Biochemist: The target is a bacterial DUF3892 domain-containing protein: MADFCITAVKYDKEHDRIAWVQAREELGRDKVGPWRWVSRVFAVDLIRMGKASFQTRTQDRNGNWVKGAPVVVYADKFLTTEGNRTERDNLGELPEVS

The starting antibody Fv, with VH and VL each numbered sequentially, is: VH: EVQLVESGAEVKKPGSSVKVSCMASGGSINNYAFSWVRQAPGQGLEWMGGIIPIIDSINYAQKFQGRVTITADASTSTVYMELSSLRSEDTAVYYCARISDEVYDLGNGYAMGVWGQGTTVTVSS VL: QSALTQPASLSGSPGQSITISCSGSSSVIGYFHYVSWYQQHPGKAPKLIIYDVSKRPSGVSDRLSGSKSGTTASLTISGLQAEDEADYYCSSLAKLPVFVFGGGTKLTVL

Here is the predicted structure of the unmutated complex.
């Protein structure tokens, strides 16, 4: 089980890079803590340092949090999901905050 | 437990602007989402817009685009809504609300869980 | 005109169950749109009573329940009591962080 899940993203003004991730503590039994907006750069640093692990989650139609995929760092700077090898941020179909 | 305390009632002339404040007791506002919702006399609730200060997310309902400005001041833990070019139909109670932040059950399902007491704005000649 | 449709008024007798509907297009209240419900007594601020379609905040009676089927959400109040007389609003998160409200339902307990 990851330490945190990411439940939403905010891109930068140009919609080029993820600027912020909405992170929540994994509490076990598919429960998650309150949101914290964390910069992409800091999340990347935590993953690279081996200090925290992240996975994605989305809500189903009843509001329950469904486990997604592990989040990894690609090319020392991109947030992506495990098995995804692109030079861009890509956390799947998470909601974007405008 | 957070409380939202709004500024006092206002009487305004048509064509002027009003700026309502909403102070959050008990902590920082930066990592929370806030909404402004109004209610004209005898009418329903109407979402005007919202802000998430830390990520610079500001959104307005289309009806108010161009007339409403929502801002935040982290140093005073206060969120503001300014409505310009006032008309008589802008007479309403203006509420601020914070998106719910429930620990252990679901975190936040994006619902307005904490409400200010409301600010009455009256627009008359 | 509200993007979410609620009946303008409903009435019931003490002890009855009553259901308030809230419907709209799939772009506003579809599969991925989370519904909340608010209760408002005269002169008071709204109070959140249901979030994430069916969940109750701490302190809200288990007589109140929510559900959604297709593009229609429902609030059911069982065992009606005098204090349930209020206005009720549904709301949908149309897209994060944008909300829309229903037109409201005035519930009278006779």
């Amino acid at each position: 089980m990851a330490d945190f899940c990411i439940t939403a993203v905010k891109y930068d003004k140009e919609h080029d890079r993820i600027a912020w991730v909405q992170a929540r503590e994994e509490l076990g039994r598919d429960k998650v803590g309150p949101w914290r907006w964390v910069s992409r750069v800091f999340a990347v640093d935590l993953i690279r340092m081996g200090k925290a692990s992240f996975q994605t989650r989305t809500q189903d139609r009843n509001g329950n949090w469904v486990k997604g995929a592990p989040v990894v760092v690609y090319a020392d700077k991109f947030l992506t999901t495990e098995g995804n090898r692109t030079e861009r941020d890509n956390l799947g179909e998470l909601p974007e905050v405008s | 437990e957070v409380q939202l305390v709004e500024s006092g009632a206002e009487v305004k002339k048509p064509g002027s602007s009003v700026k309502v404040s909403c102070m959050a007791s008990g902590g920082s506002i930066n990592n929370y989402a806030f909404s402004w919702v109004r209610q004209a006399p005898g009418q329903g609730l109407e979402w005007m817009g919202g802000i998430i200060p830390i990520i610079d997310s500001i959104n307005y309902a289309q009806k108010f685009q161009g007339r409403v400005t929502i801002t935040a001041d982290a140093s005073t833990s206060t969120v503001y809504m300014e409505l310009s070019s006032l008309r008589s139909e802008d007479t309403a109670v203006y509420y601020c609300a914070r998106i719910s932040d429930e620990v252990y059950d679901l975190g936040n399902g994006y619902a307005m869980g904490v409400w200010g007491q409301g600010t009455t704005v009256t627009v008359s000649s | 005109q509200s993007a979410l449709t609620q009946p303008a008024s409903l009435s019931g007798s003490p002890g009855q169950s009553i259901t308030i509907s809230c419907s709209g297009s799939s772009s506003v209240i579809g599969y991925f749109h989370y519904v909340s419900w608010y209760q408002q007594h005269p002169g008071k601020a709204p109070k959140l009573i249901i979030y994430d379609v069916s969940k109750r905040p701490s302190g809200v009676s288990d007589r109140l329940s929510g559900s959604k089927s297709g593009t229609t959400a429902s609030l059911t109040i069982s065992g009606l009591q005098a204090e349930d007389e209020a206005d009720y609003y549904c709301s949908s998160l149309a897209k994060l962080p944008v909300f829309v409200f229903g037109g409201g339902t005035k519930l009278t307990v006779l």

Structural biologist: Every structure and every effect on binding here is a computed prediction, not a measurement.

Biochemist: The first design makes the substitution VH Ser57→Arg in CDR-H2, where the serine hydrogen-bonds to the backbone of target Ser98. Is it a worse binder than its parent, the starting Fv?

Structural biologist: Yes, it is predicted to bind far worse. No reliable binding arrangement emerges, so the arginine's contacts are unknown. A long, positive side chain may fit poorly so close to target Lys10.

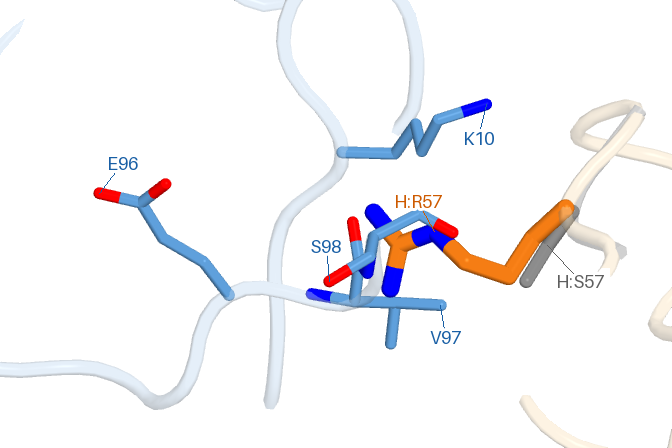
VH Ser57→Arg is overlaid on the parent's pose, with the old side chain gray, the new one orange, and target Lys10, Glu96, Val97 and Ser98 blue. Throughout, dashed lines are the polar contacts of just the one model drawn; a bond that most other predictions lack is treated as absent in the text.

Biochemist: VH Ile52, also in CDR-H2, only grazes target Trp37 and Val97. How does Ile52→Pro change binding?

Structural biologist: It sharply erodes predicted binding and leaves the docking uncertain. With so little direct contact to lose, I suspect that proline, which restricts the backbone and lacks an amide hydrogen, distorts the loop.

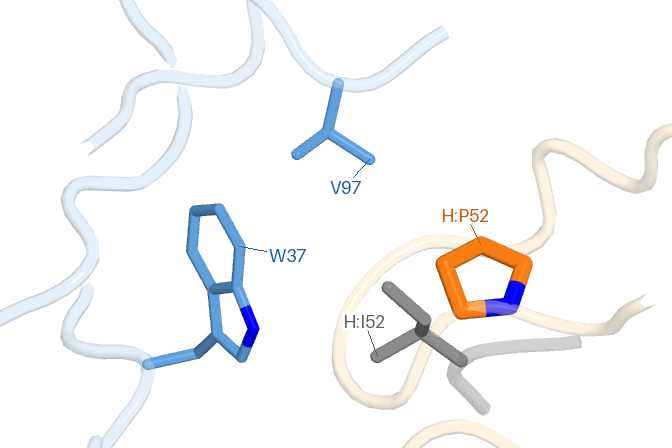
VH Ile52→Pro is overlaid on the parent's pose beside target Trp37 and Val97.

Biochemist: VH Val103→Gln and Gly109→Lys come together in CDR-H3, where neither original residue has a steady target contact. Is the pair beneficial, detrimental or neutral?

Structural biologist: Detrimental, and strongly so in the prediction. VH Gln103 rests against target Gly33 and Pro34, while VH Lys109 finds no lasting partner. VH Asn108 loses its backbone hydrogen bond to target Arg24, VL Leu96 moves from target Val97 to Trp35, and VL Lys95 gains a hydrogen bond to target Ser98. Replacing a flexible glycine may reshape the loop and shift the interface, but either substitution could be responsible.

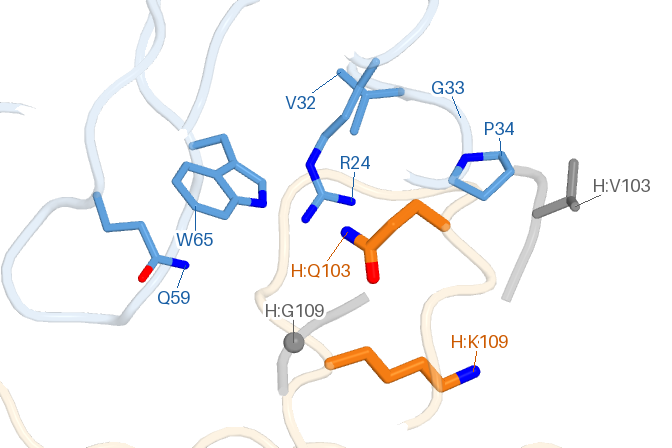
VH Val103→Gln and Gly109→Lys are shown with target Arg24, Gly33, Pro34, Gln59 and Trp65.

Biochemist: VL Gly30 in CDR-L1 makes no consistent contact with the target. Is Gly30→Glu favourable or unfavourable?

Structural biologist: Favourable: predicted binding improves, and this design becomes the parent. The glutamate has no steady contact either, but VL His33 now hydrogen-bonds to target Gln59 and lies against Gly63, and VL Leu96 reaches target Pro95. The benefit seems indirect, perhaps from settling CDR-L1 into a more suitable shape.

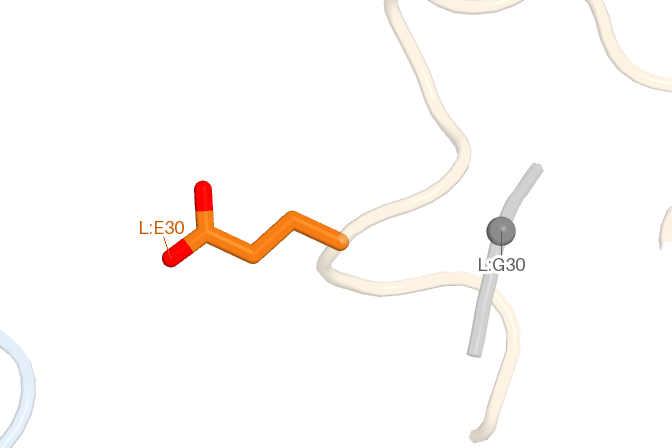
VL Gly30→Glu is shown with the earlier binder overlaid on the new pose and no target residue near enough to draw.

Biochemist: Next are VH Ile55→Met and Tyr110→His. Ile55 in CDR-H2 sits against target Lys10, Trp20 and Trp37, with a backbone hydrogen bond to that lysine, and Tyr110 in CDR-H3 leans on target Trp35. Does this design bind worse than the parent?

Structural biologist: Yes, it is expected to bind much worse, and its placement is too uncertain to assign contacts. A more flexible chain at 55 and a smaller, more polar ring at 110 could both loosen packing against the tryptophans, though I cannot separate their effects.

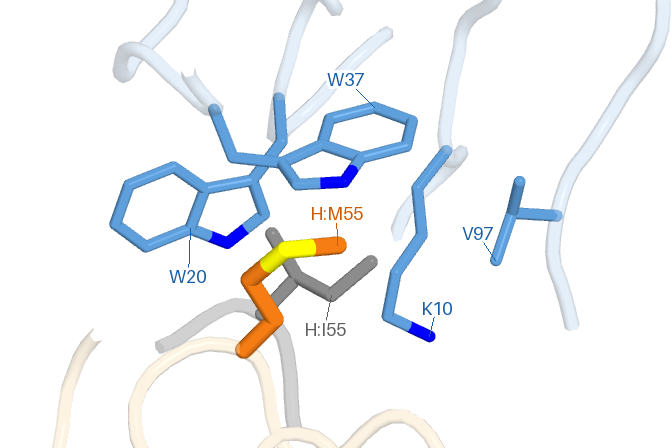
VH Ile55→Met is shown with target Lys10, Trp20, Trp37 and Val97.

Biochemist: VH Tyr104 in CDR-H3 lies against target Pro34. What does Tyr104→Glu do to binding?

Structural biologist: It greatly weakens modelled binding, and no dependable complex results. Proline packs well against aromatic rings, so a charged carboxylate, which prefers water, is probably a poor replacement on this nonpolar patch.

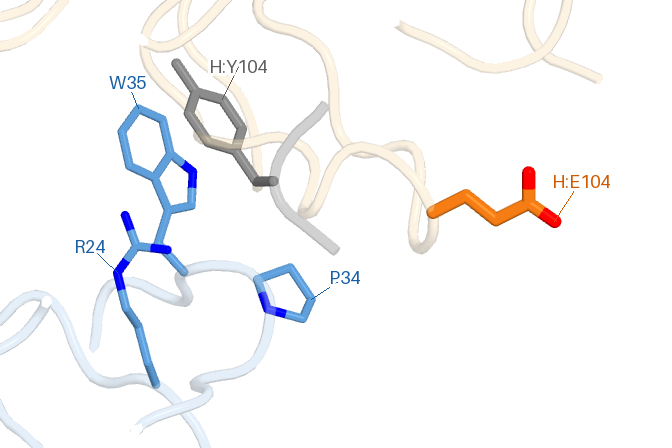
VH Tyr104→Glu is overlaid on the parent's pose near target Arg24, Pro34 and Trp35.

Biochemist: In CDR-H1, VH Tyr32 brushes target Trp35 and VH Ala33 packs against it. Which label suits Tyr32→Asn with Ala33→Glu: beneficial, detrimental or neutral?

Structural biologist: Beneficial, by the prediction, so both join VL Glu30 in the parent. Each new residue only skims target Trp35. VH Tyr104 gains packing against that tryptophan, while VH Asn31 and Ile54 lose theirs against target Trp37. These mixed changes do not clearly explain the gain, and neither substitution can take the credit alone.

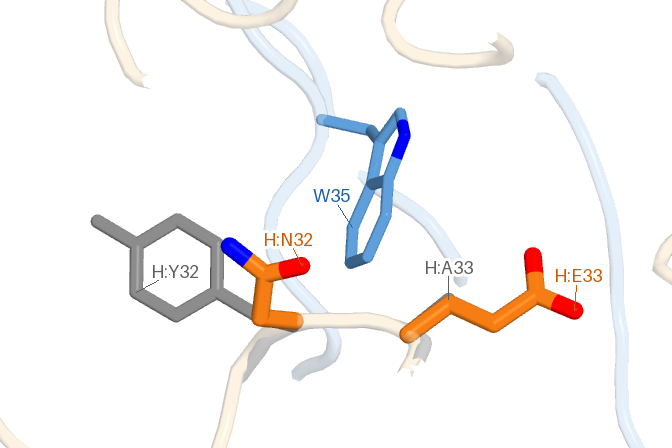
VH Tyr32→Asn and Ala33→Glu are shown beside target Trp35.

Biochemist: VH Ser57 still bonds to the backbone of target Ser98. VH Asn108 in CDR-H3 hydrogen-bonds to target Trp65 and, through its own backbone, to target Arg24. Is Ser57→His with Asn108→Ser favourable or unfavourable?

Structural biologist: Unfavourable, with a large predicted loss. VH His57 hydrogen-bonds to target Lys10 and touches Val97 and Ser98, but gives up the serine's bond. VH Ser108 keeps the link to target Arg24 but not to Trp65. Hydrogen bonds also disappear between the VH Ile55 backbone and target Lys10, and between VL Lys68 and the target Arg61 backbone. Histidine may draw Lys10 away from its former partner, although the change at 108 could matter too.

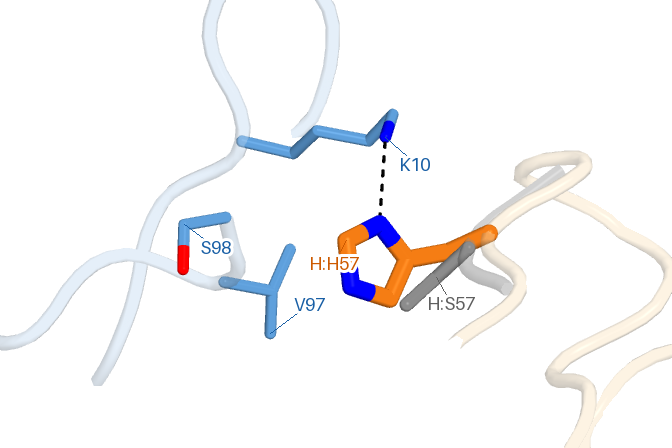
VH Ser57→His is shown with target Lys10, Val97 and Ser98.

Biochemist: VH Ile55→Ala alters the residue lying against target Lys10, Trp20 and Trp37. Is this a poorer binder than the parent?

Structural biologist: Yes, it is predicted to bind worse. Alanine retains the backbone hydrogen bond and touches both tryptophans, but no longer packs against target Lys10. VH Ile52 gains contact with target Trp37. A methyl group probably fills this hydrophobic site less completely than isoleucine does.

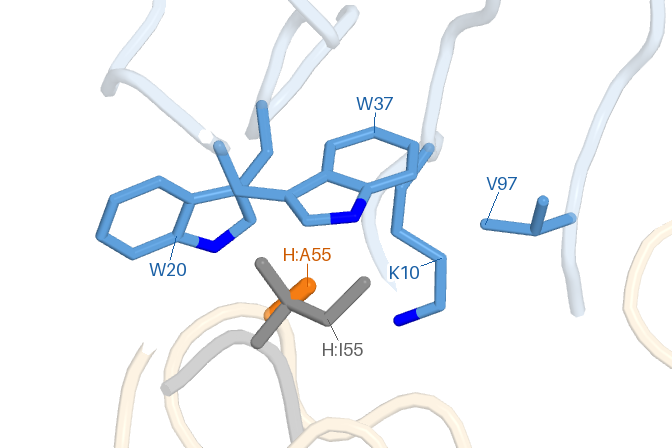
VH Ile55→Ala is shown among target Lys10, Trp20, Trp37 and Val97.

Biochemist: How does binding respond to VH Ser57→Ile alone, at the serine that bonds to the target Ser98 backbone?

Structural biologist: Computed binding declines. Isoleucine packs against target Lys10, Val97 and Ser98, but its side chain cannot hydrogen-bond, and VL Lys68 again loses its bond to target Arg61. Together with the arginine and histidine designs, this suggests that a small hydroxyl-bearing residue is worth more here than added bulk.

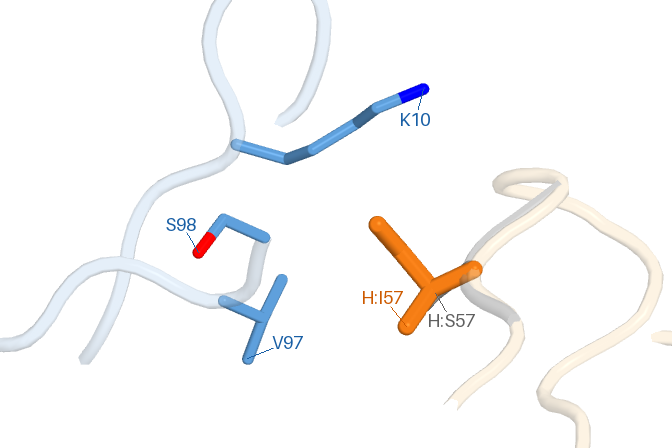
VH Ser57→Ile is shown next to target Lys10, Val97 and Ser98.

Biochemist: VH Tyr104 now rests on both target Pro34 and Trp35. Would you call Tyr104→Leu beneficial, detrimental or neutral?

Structural biologist: Beneficial for predicted binding, and the substitution is carried into the parent. Leucine keeps contact with target Trp35 but not Pro34, and VH Asn31 regains its packing against target Trp37. Given the glutamate result on an earlier parent, the position seems to need hydrophobic character, though not necessarily a ring. The bond from VL Lys68 to target Arg61 goes here as well, so it is probably dispensable.

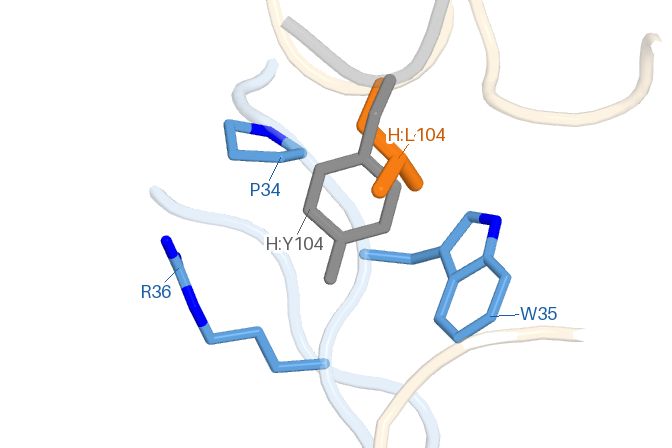
VH Tyr104→Leu is shown with target Pro34, Trp35 and Arg36.

Biochemist: VL Tyr34 in CDR-L1 hydrogen-bonds to target Gln59 and presses against it. Is Tyr34→Ala favourable or unfavourable?

Structural biologist: Neither; it looks neutral in the prediction, so the parent stays. Alanine makes no steady contact, and VL Lys68 in the framework loses a hydrogen bond to target Asn62. However, VH Asn108 picks up a bond to target Gln59, which may compensate.

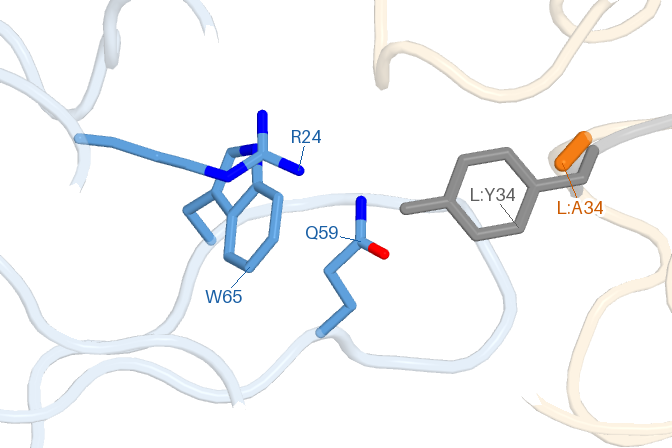
VL Tyr34→Ala is shown with target Arg24, Gln59 and Trp65.

Biochemist: VL Tyr34→Ser replaces that same partner of target Gln59. Does it bind worse than the parent?

Structural biologist: No, it is expected to bind about the same, and the parent is kept. Serine has no lasting target contact either. VH Asn108 again bonds to target Gln59, this time losing its bond to Trp65, and VL Lys68 lets go of target Asn62. The tyrosine appears replaceable, perhaps because another residue can satisfy the glutamine.

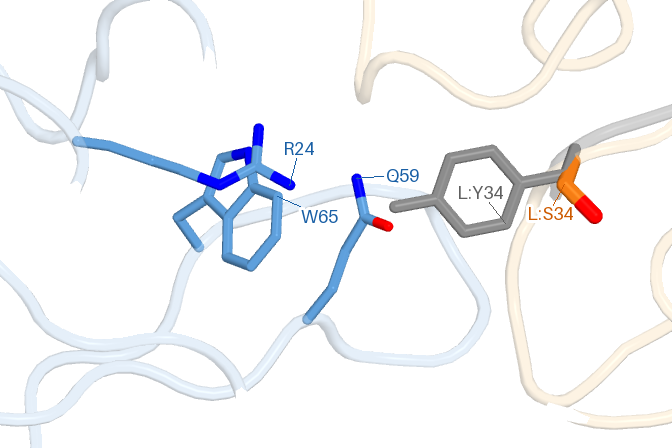
VL Tyr34→Ser is shown alongside target Arg24, Gln59 and Trp65.

Biochemist: VH Asn59 in CDR-H2 hydrogen-bonds to the backbone and side chain of target Ser98, while VL Tyr31 in CDR-L1 just reaches target Pro95. What do Asn59→Asp and Tyr31→Phe do together?

Structural biologist: They leave predicted binding about as it is and are not kept. VH Asp59 only grazes target Ser98, and VL Phe31 has no steady contact. The asparagine's bonds may be worth little more than bonds to water, though the two substitutions could also offset each other.

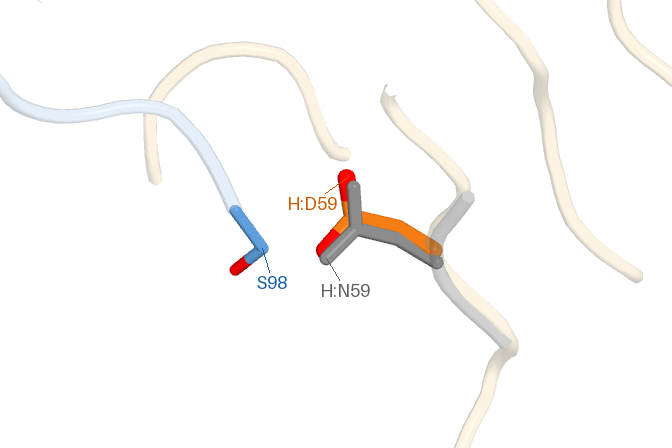
VH Asn59→Asp is shown beside target Ser98.

Biochemist: VH Ile54 in CDR-H2 contacts target Trp20, and VL Leu96 in CDR-L3 sits against target Pro95 and Val97. Is Ile54→Arg with Leu96→Tyr beneficial, detrimental or neutral?

Structural biologist: Detrimental: modelled binding falls steeply, with no trustworthy pose from which to read contacts. Arginine brings charge to a hydrophobic contact and tyrosine may be too bulky for the leucine's place, so either or both could be the cause.

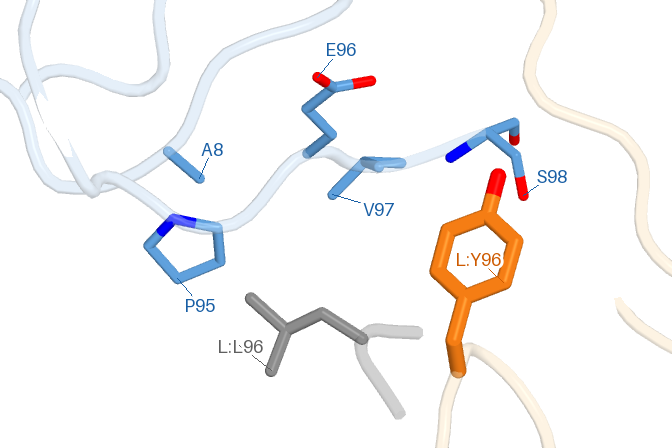
VL Leu96→Tyr is overlaid on the parent's pose near target Ala8, Pro95, Glu96, Val97 and Ser98.

Biochemist: Which design is best overall?

Structural biologist: The one carrying VL Gly30→Glu with VH Tyr32→Asn, Ala33→Glu and Tyr104→Leu. It is predicted to bind far better than the starting Fv, with a confidently modelled interface. Its sequence is: VH: EVQLVESGAEVKKPGSSVKVSCMASGGSINNNEFSWVRQAPGQGLEWMGGIIPIIDSINYAQKFQGRVTITADASTSTVYMELSSLRSEDTAVYYCARISDEVLDLGNGYAMGVWGQGTTVTVSS VL: QSALTQPASLSGSPGQSITISCSGSSSVIEYFHYVSWYQQHPGKAPKLIIYDVSKRPSGVSDRLSGSKSGTTASLTISGLQAEDEADYYCSSLAKLPVFVFGGGTKLTVL

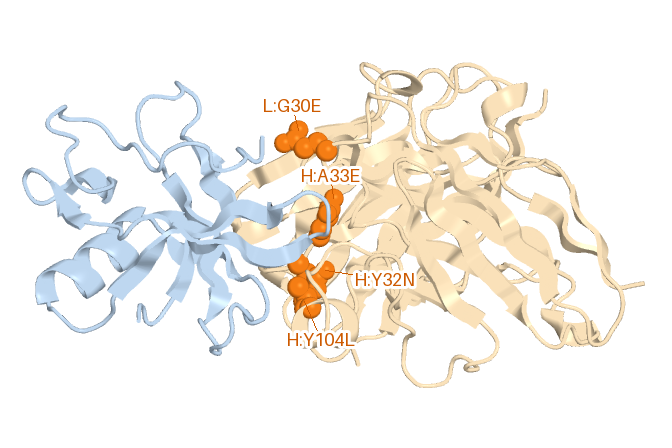
The whole final complex is shown with the target pale blue, the binder pale orange and the side chains that differ from the start as orange spheres.

Biochemist: So what does this target want from a binder?

Structural biologist: The predictions favour hydrophobic packing against its tryptophans: VH Ile55 on target Trp20 and Trp37, where alanine seems too small, and VH Leu104 on target Trp35, where leucine outdoes tyrosine. VH Ile54 and Tyr110 add to that packing, and VL Leu96 and Pro97 cover target Val97, although their individual importance is not isolated.

Among polar contacts, they favour a small hydrogen-bonding serine at VH 57, facing the target Ser98 backbone. The best design also keeps backbone bonds from VH Ile55 and Asp56 to target Lys10, and from VH Asn108 to target Arg24. VL Glu30 and the VH Asn32 and Glu33 pair appear to help with little or no direct contact, while VL 34 tolerates small residues.

The predictions argue against bulk at VH 57, proline at VH 52 and negative charge at VH 104, and against assuming that added contacts mean tighter binding.